Designing a minibinder against a DUF1508 protein

The target is a DUF1508 domain-containing protein from Neisseriaceae, possibly just one domain of it: MSGKFEISASSNGKFLFNLKARNGQVILTSQLFDSLHHAVEAAQALQQDNKLADRIHRKVSTAGEPYFSIHGDGDKVIARSQMYSSNTAMEKGIDSVLEHAPQALLVDTTAE

Its binding site spans beta strands and neighbouring loops. Facing them is a helical minibinder of 92 residues, which starts as: DREEKIAILKRLKRMLREAEVDQDLRNRLIMAYNAAMFAVDNEDNEEEEKQYKEEYEYFESDVEDLLESIEDEEIKKLVKKFLKLSKKVLKR

A model of the two together, with the target as the first chain:
């Protein structure tokens, strides 16, 4: 069973992707993109990156919650996880991303 | 006040942890929470703060559209309170 890179759009013409695990949990949310094409390319880039683990940066929020981000070229943040209750939960989230991203189906949910 | 915003964010996280909502709604609330948190994290950078507020508005609109389809009145009340507190964090 595979996860999904779901592409969605706002009424303001912006796009993003979410990586969902097989159980439906969102494990990554991307930055906003100006076009569907850019969102799709960014999702595909994460899916095809053989060194994705090297792009993961572990962080702590202002409220003290662990989370991680995925960085692209120039140390630019491409996507972020949810906030976790513990470092252990965060590490499981990282494992989930590495498991699901390579095989995830790309799903365009934008409305027509 | 940053200290007040952090207290509200902790309350929002507690609400998410304790809420008995389905995964789809939970995902949407988590994404709205994250955007609000990142806006607070980046208050000292005007450009980045604006970006995260835009992300929050994206997820807020998404959740507001879903509100009309929520049948459980307790869940609907929780979602409305969640969004109200989230907007307060963003100094609206």
């Amino acid at each position: 069973m595979s996860g999904k890179f779901e592409i969605s759009a706002s009424s303001n013409g912006k796009f993003l992707f979410n990586l969902k695990a097989r159980n439906g949990q969102v494990i990554l949310t991307s930055q906003l993109f100006d076009s569907l094409h850019h969102a799709v390319e960014a999702a595909q880039a994460l899916q095809q990156d053989n060194k994705l683990a090297d792009r993961i940066h572990r962080k702590v929020s202002t409220a003290g919650e662990p989370y991680f981000s995925i960085h692209g070229d120039g140390d630019k943040v491409i996507a972020r996880s949810q906030m976790y209750s513990s470092n252990t939960a965060m590490e499981k989230g990282i494992d989930s991303v590495l498991e699901h991203a390579p095989q995830a189906l790309l799903v365009d949910t934008t409305a027509e | 006040d940053r200290e007040e915003k952090i207290a509200i964010l902790k309350r929002l996280k507690r609400m998410l942890r304790e809420a008995e909502v389905d995964q789809d709604l939970r995902n949407r609330l988590i994404m709205a929470y994250n955007a609000a948190m990142f806006a607070v994290d980046n208050e000292d950078n005007e450009e980045e703060e604006k970006q995260y507020k835009e992300e929050y508005e994206y997820f807020e609109s998404d959740v507001e559209d879903l509100l009309e389809s929520i049948e459980d009145e307790e869940i609907k009340k929780l979602v409305k309170k969640f969004l109200k507190l989230s907007k307060k964090v963003l100094k609206r």

Every structure and binding effect described here is computed, not measured. Each variant is built on the current lead, the best design so far, and compared with it.

1. Which direction does binding move with R2Y and F59W? Downward, by prediction. Binder position 2 trades a hydrogen bond to target Thr62 for simple contact, while the larger ring at 59 shifts from target Leu16 toward Asn18. Either mutation could be responsible, and neither is kept.

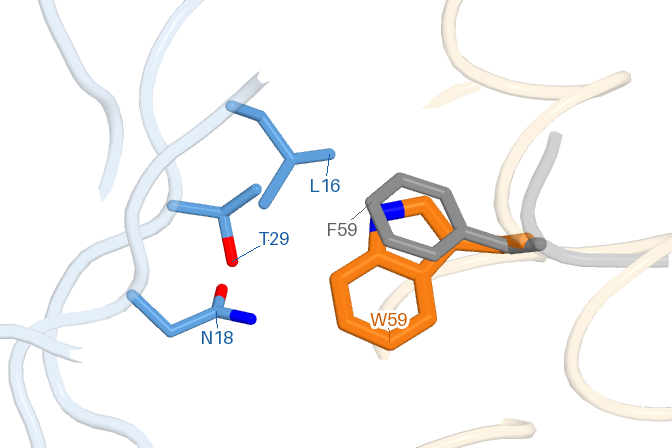
F59W beside target Leu16, Asn18 and Thr29, with the old side chain gray, the new one orange and target residues blue. Each close-up shows one of several predicted models, with close polar atoms joined by dashes; the text goes by what most predictions agree on, which may be fewer bonds.

2. What would you expect from K10V with Y58S? Expect roughly unchanged binding, so the current lead stays. Binder Lys10 only grazes the target, but Tyr58 hydrogen-bonds to target Ser8 and Ala9 and rests against Leu16 and Leu32. Serine offers just a bond to the backbone of target Ser11. The contacts do not explain why that costs so little.

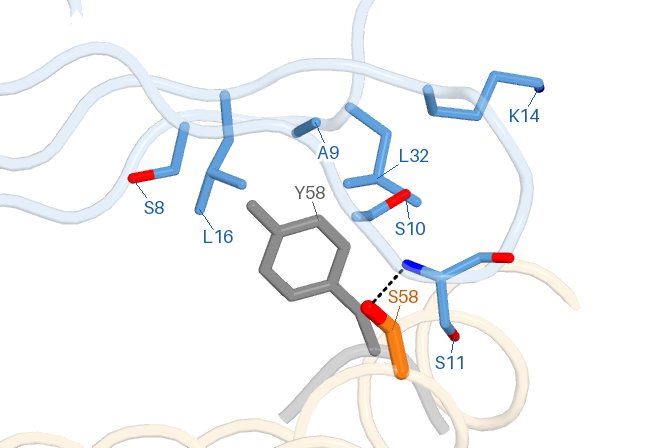
Y58S among target Ser8, Ala9, Ser11, Leu16 and Leu32.

3. Is Y52F tolerated without loss of affinity? Yes, with predicted affinity unchanged. The ring still lies against target Arg80, and the hydrogen bond lost with its hydroxyl appears dispensable. The current lead keeps tyrosine.

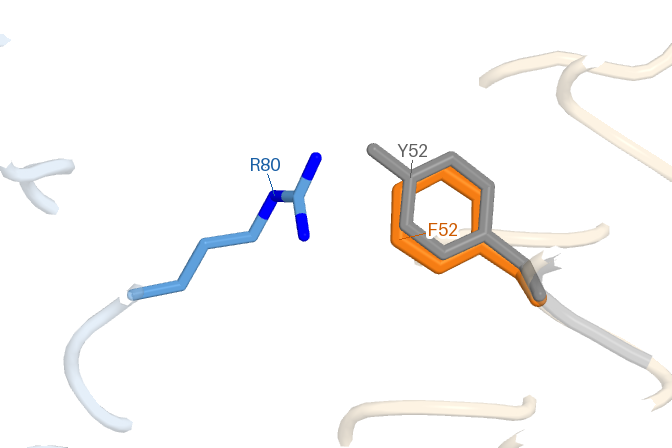
Y52F next to target Arg80.

4. Does the variant with Q23I and N27E gain or lose affinity? It loses affinity in the model and is dropped. Binder Asn27 hydrogen-bonds to the target backbone at Gly24 and Val26. Glutamate, lacking the amide's donor group, keeps only the Val26 bond. That may be the cost, though Ile23 also gives up glutamine's contact with target Gln25.

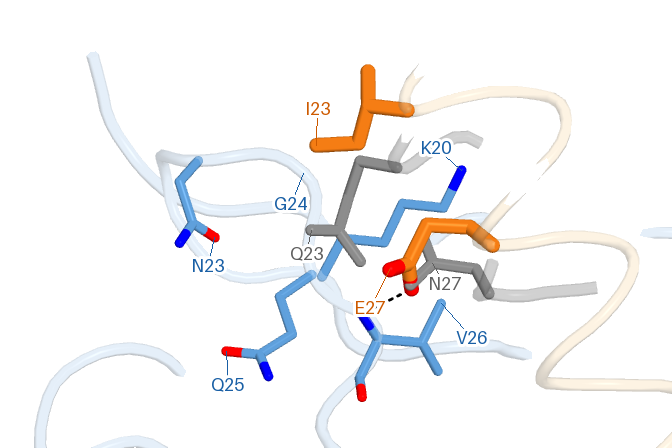
Q23I and N27E along target Asn23, Gly24, Gln25 and Val26.

5. What is the predicted binding consequence of I6L with N27Y? Decline. Leucine preserves the contact with target Thr62, whereas tyrosine touches target Val26 without asparagine's backbone bonds. Binder Lys13 also loses its bond to the backbone of target Met83. Suspicion again falls on replacing Asn27, and the pair is discarded.

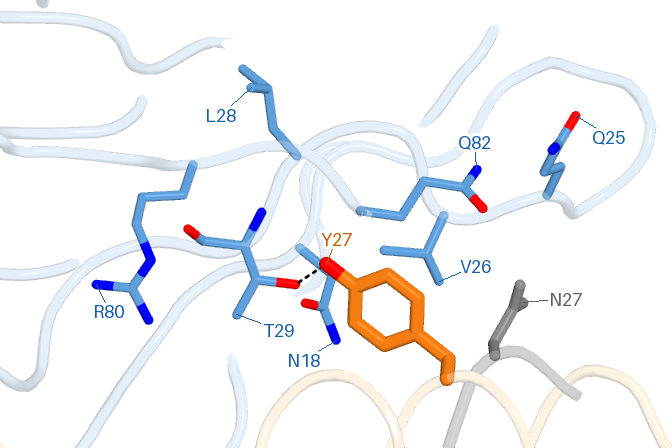
N27Y near target Gln25, Val26 and Thr29.

6. Would M31Q make the binder hold the target any differently? Yes, more strongly by prediction, and this variant becomes the current lead. Methionine merely leans on target Thr29, while glutamine hydrogen-bonds to both Thr29 and Asn18. This polar patch of the target's strands seems to reward a polar partner.

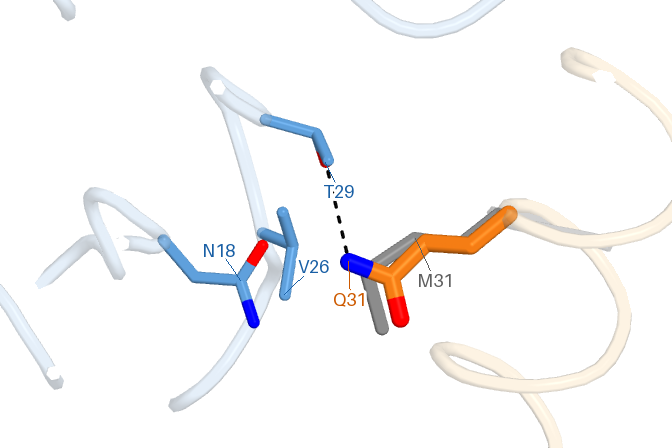
M31Q with target Asn18, Val26 and Thr29.

7. Which way does E55Q move binding? Downward, in the calculation, so glutamate stays. Glutamine still touches target Leu32 and adds a bond to the backbone of target Ser30, but forfeits the salt bridge to target Arg80. Binder Glu54 also loses its bridge to target Lys14. Charge appears more valuable here than a neutral hydrogen bond.

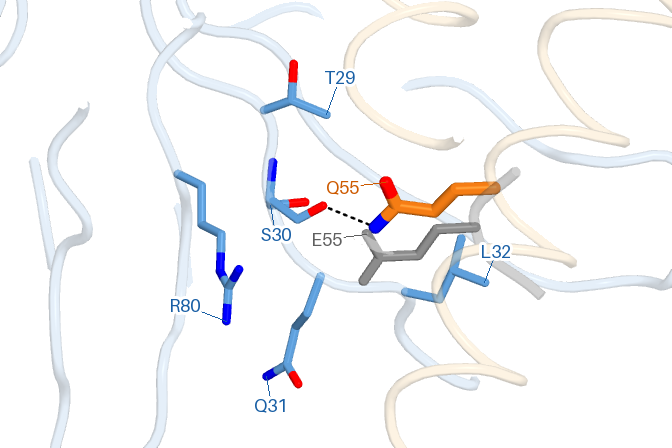
E55Q beside target Ser30, Leu32 and Arg80.

8. What should we expect if R2W is applied? Expect about the same binding, leaving the current lead in place. Tryptophan rests against target Thr62 without arginine's hydrogen bond. Tyrosine makes the same exchange in the first variant, which points to F59W as the likelier burden there.

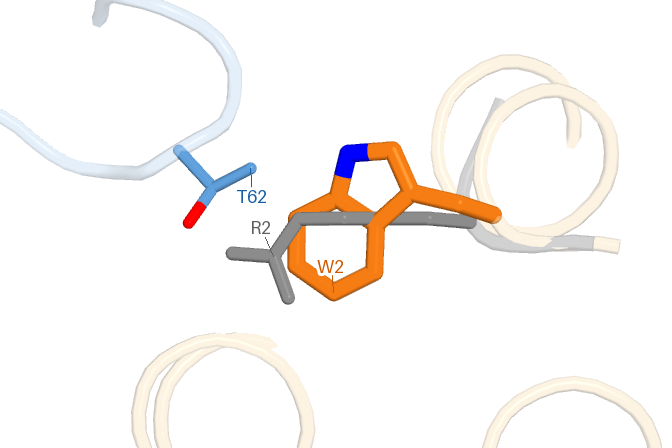
R2W next to target Thr62.

9. Are K13H, Q23M, A39V and Y58F tolerated together? Yes, and predicted affinity even improves, so all are carried forward. Binder His13 replaces a salt bridge to target Glu65 with a hydrogen bond and nestles against it and target Met83. Binder Met23 settles onto target Gly24 and Gln25. Phenylalanine at 58 sheds tyrosine's hydrogen bonds but keeps most of its packing, and Val39 makes no lasting target contact. No single mutation can claim the credit.

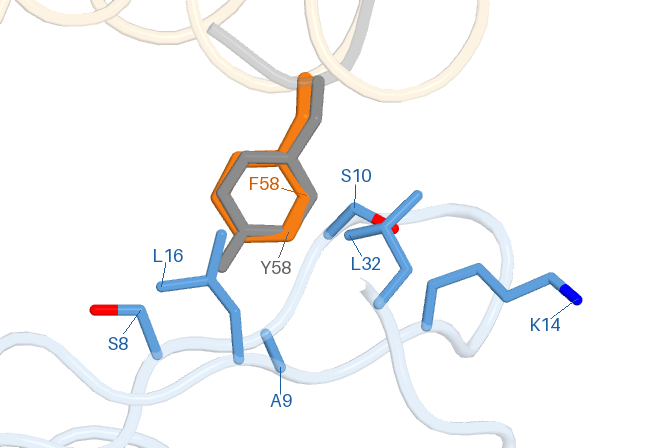
Y58F among target Ser8, Ala9, Ser10, Leu16 and Leu32.

10. Does combining F38L and F59W gain or lose affinity? It loses computed affinity, and both phenylalanines stay. Leucine reaches the same target residues as before: Tyr67, Arg80 and Met83. Tryptophan leaves target Thr29 for Asn18, while binder Gln31 loses its bond to that asparagine. The bigger ring may intrude on the polar patch, though leucine could contribute too.

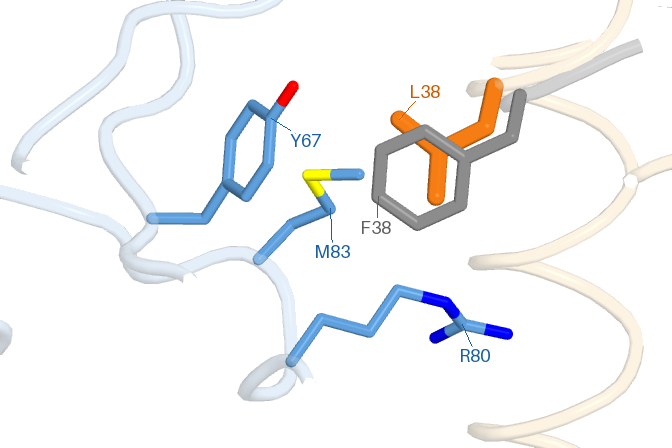
F38L with target Tyr67, Arg80 and Met83.

11. What verdict describes the modelled effect of I30N with Y52D on binding? Improvement, and both join the current lead. Binder position 30 only brushes target Gln82 before and after, while aspartate at 52 turns a ring contact with target Arg80 into a salt bridge. That pairing is the plausible cause, although it is not tested alone.

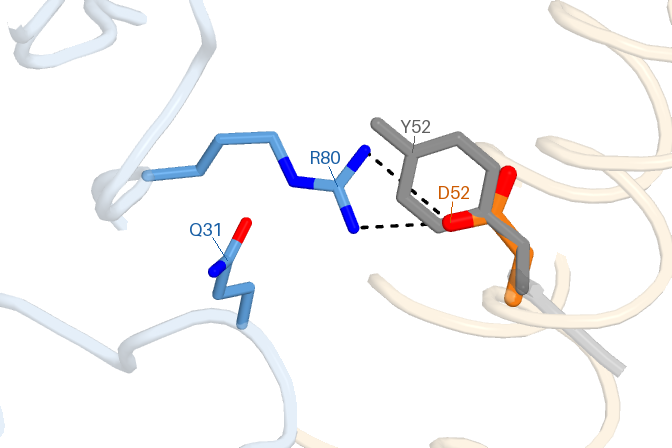
Y52D near target Gln31 and Arg80.

12. Would an M37T variant bind any differently from the current lead? Yes, more strongly in the prediction, and it takes over. Methionine spans target Ser61, Ala63 and Met83, whereas threonine touches only Met83. A compact side chain may fit more comfortably, but the contacts alone do not explain the gain.

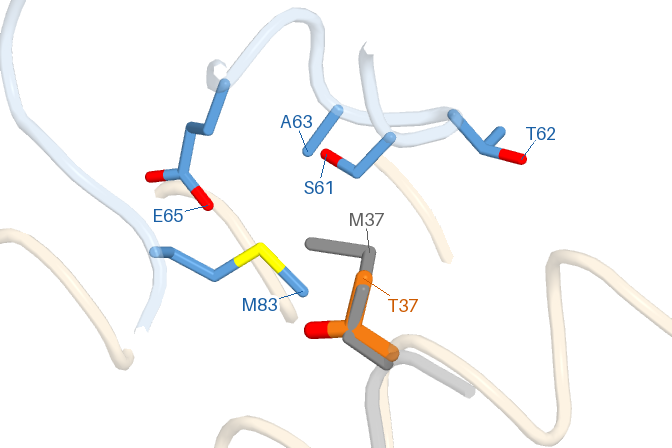
M37T beside target Ser61, Ala63 and Met83.

13. Where does binding go with L25T? Nowhere; the prediction stays flat. Neither side chain makes lasting contact with the target, so there is presumably little at stake for the interface. Leucine remains.

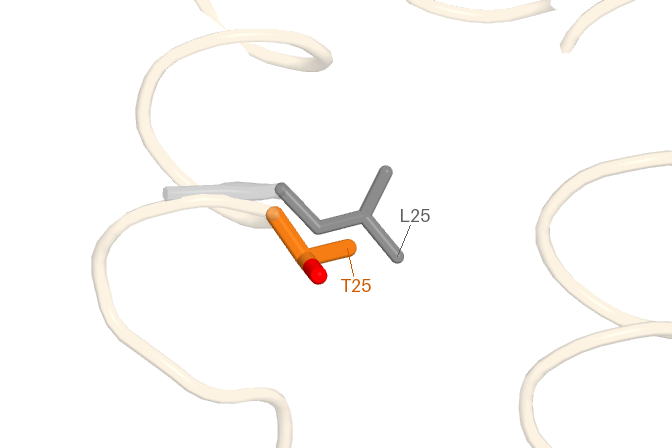
L25T, with no target residue close enough to draw.

14. What would you expect of D65K? Expect essentially unchanged binding. Binder position 65 lies away from the target, which probably explains why reversing its charge matters so little, even though binder Glu54 picks up contact with target Lys14. The mutation is not kept.

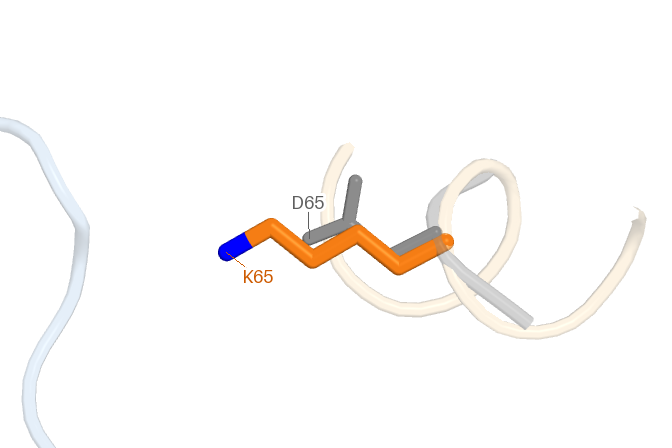
D65K, with no target residue near enough to show.

15. Can Y33H and F59Y be made without losing affinity? No, predicted affinity falls, and the current lead stands. Histidine keeps contact with target Met83 but loses tyrosine's hydrogen bond and packing with target Glu65. Binder Tyr59 still meets target Leu16 and Thr29. The lost Glu65 interaction is a reasonable suspect, as is the added hydroxyl at 59.

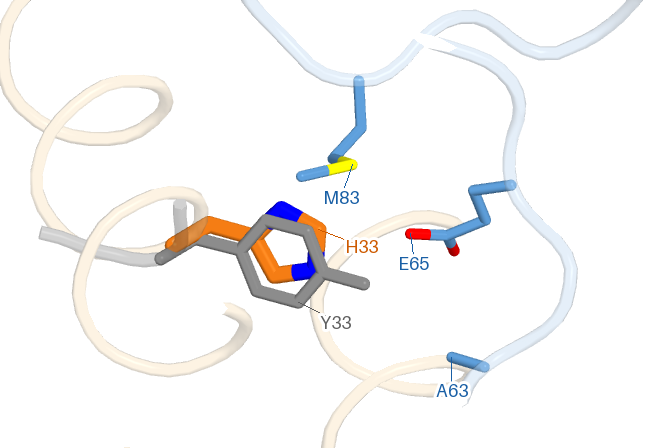
Y33H near target Ala63, Glu65 and Met83.

16. Does the variant carrying H13R and D52E gain or lose affinity? Neither, according to the model, and it is set aside. Arginine forms a salt bridge with target Glu65 in place of histidine's hydrogen bond and packing, and glutamate preserves the bridge to target Arg80. Both positions keep their partners, which may be enough.

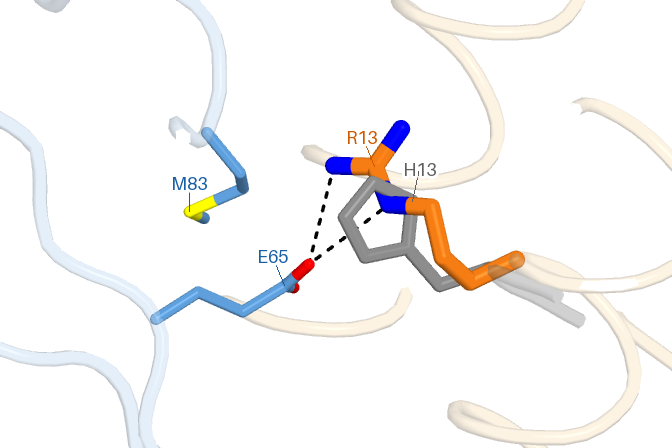
H13R with target Glu65 and Met83.

17. What do Y33H and N34I do to predicted binding? Decline, so neither is retained. Isoleucine touches target Gln82 just as asparagine does, while histidine again lets go of target Glu65. The repeated loss strengthens the case for binder Tyr33 without isolating it.

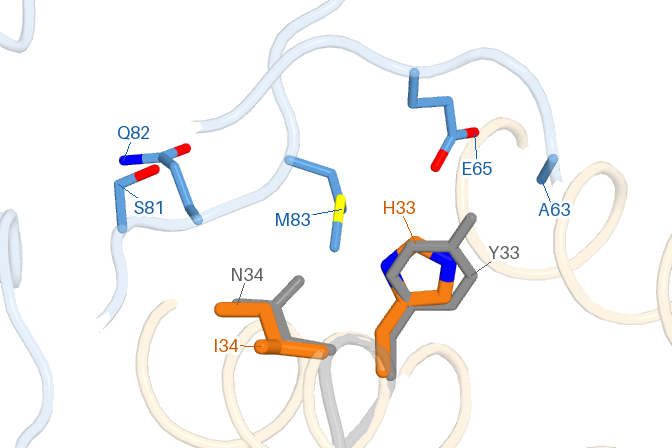
Y33H and N34I beside target Glu65, Gln82 and Met83.

18. Would N34A with F38W change how the binder holds the target? Yes, it is predicted to bind more strongly, and both mutations are kept. Tryptophan retains phenylalanine's contacts with target Tyr67, Arg80 and Met83 and adds a hydrogen bond to Tyr67. Binder position 34 shifts from target Gln82 to Met83. Alanine may make room for the larger ring, but their contributions cannot be separated.

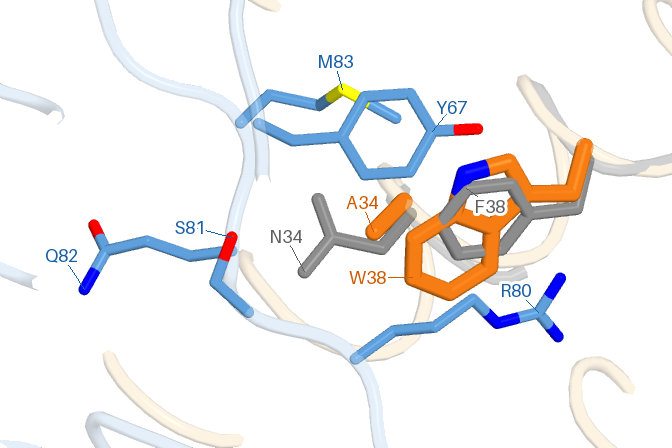
N34A and F38W among target Tyr67, Arg80, Gln82 and Met83.

That variant is the best overall, predicted to be far better than the starting design, with a confidently modelled interface. It carries K13H, Q23M, I30N, M31Q, N34A, M37T, F38W, A39V, Y52D and Y58F: DREEKIAILKRLHRMLREAEVDMDLRNRLNQAYAAATWVVDNEDNEEEEKQDKEEYEFFESDVEDLLESIEDEEIKKLVKKFLKLSKKVLKR

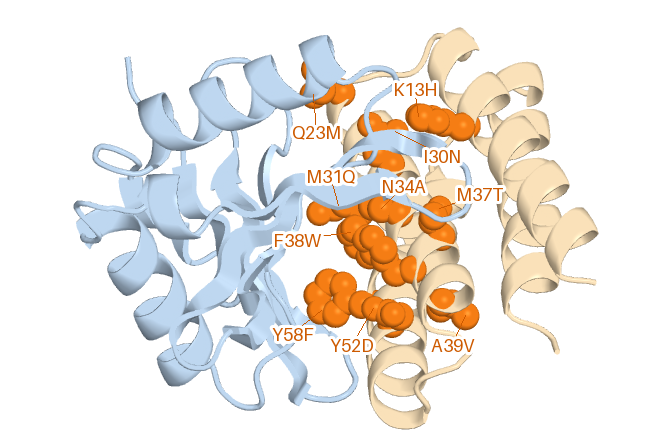
The final complex, with the target pale blue, the binder pale orange and side chains that differ from the start as orange spheres.

So what does this target want? Around target Met83 and Tyr67, the predictions favor a large aromatic at binder position 38 with small neighbours, Ala34 and Thr37. They favor hydrogen-bonding partners for the target's polar groups: binder Asn27 for the backbone of Gly24 and Val26, binder Gln31 for Asn18 and Thr29, and binder Tyr33 and His13 for Glu65. Opposite target Arg80 they favor acids at binder positions 52 and 55. Binder Phe58 and Phe59 cover target Leu16, though 58 appears more forgiving, and binder Asp41, never varied, holds target Thr62.

The predictions argue against neutralizing binder Glu55, replacing its Asn27 or Tyr33, or enlarging its Phe59. Among these preferences, only those for Gln31, Thr37 and Glu55 rest on single mutations; the others are inferred from mutations made together.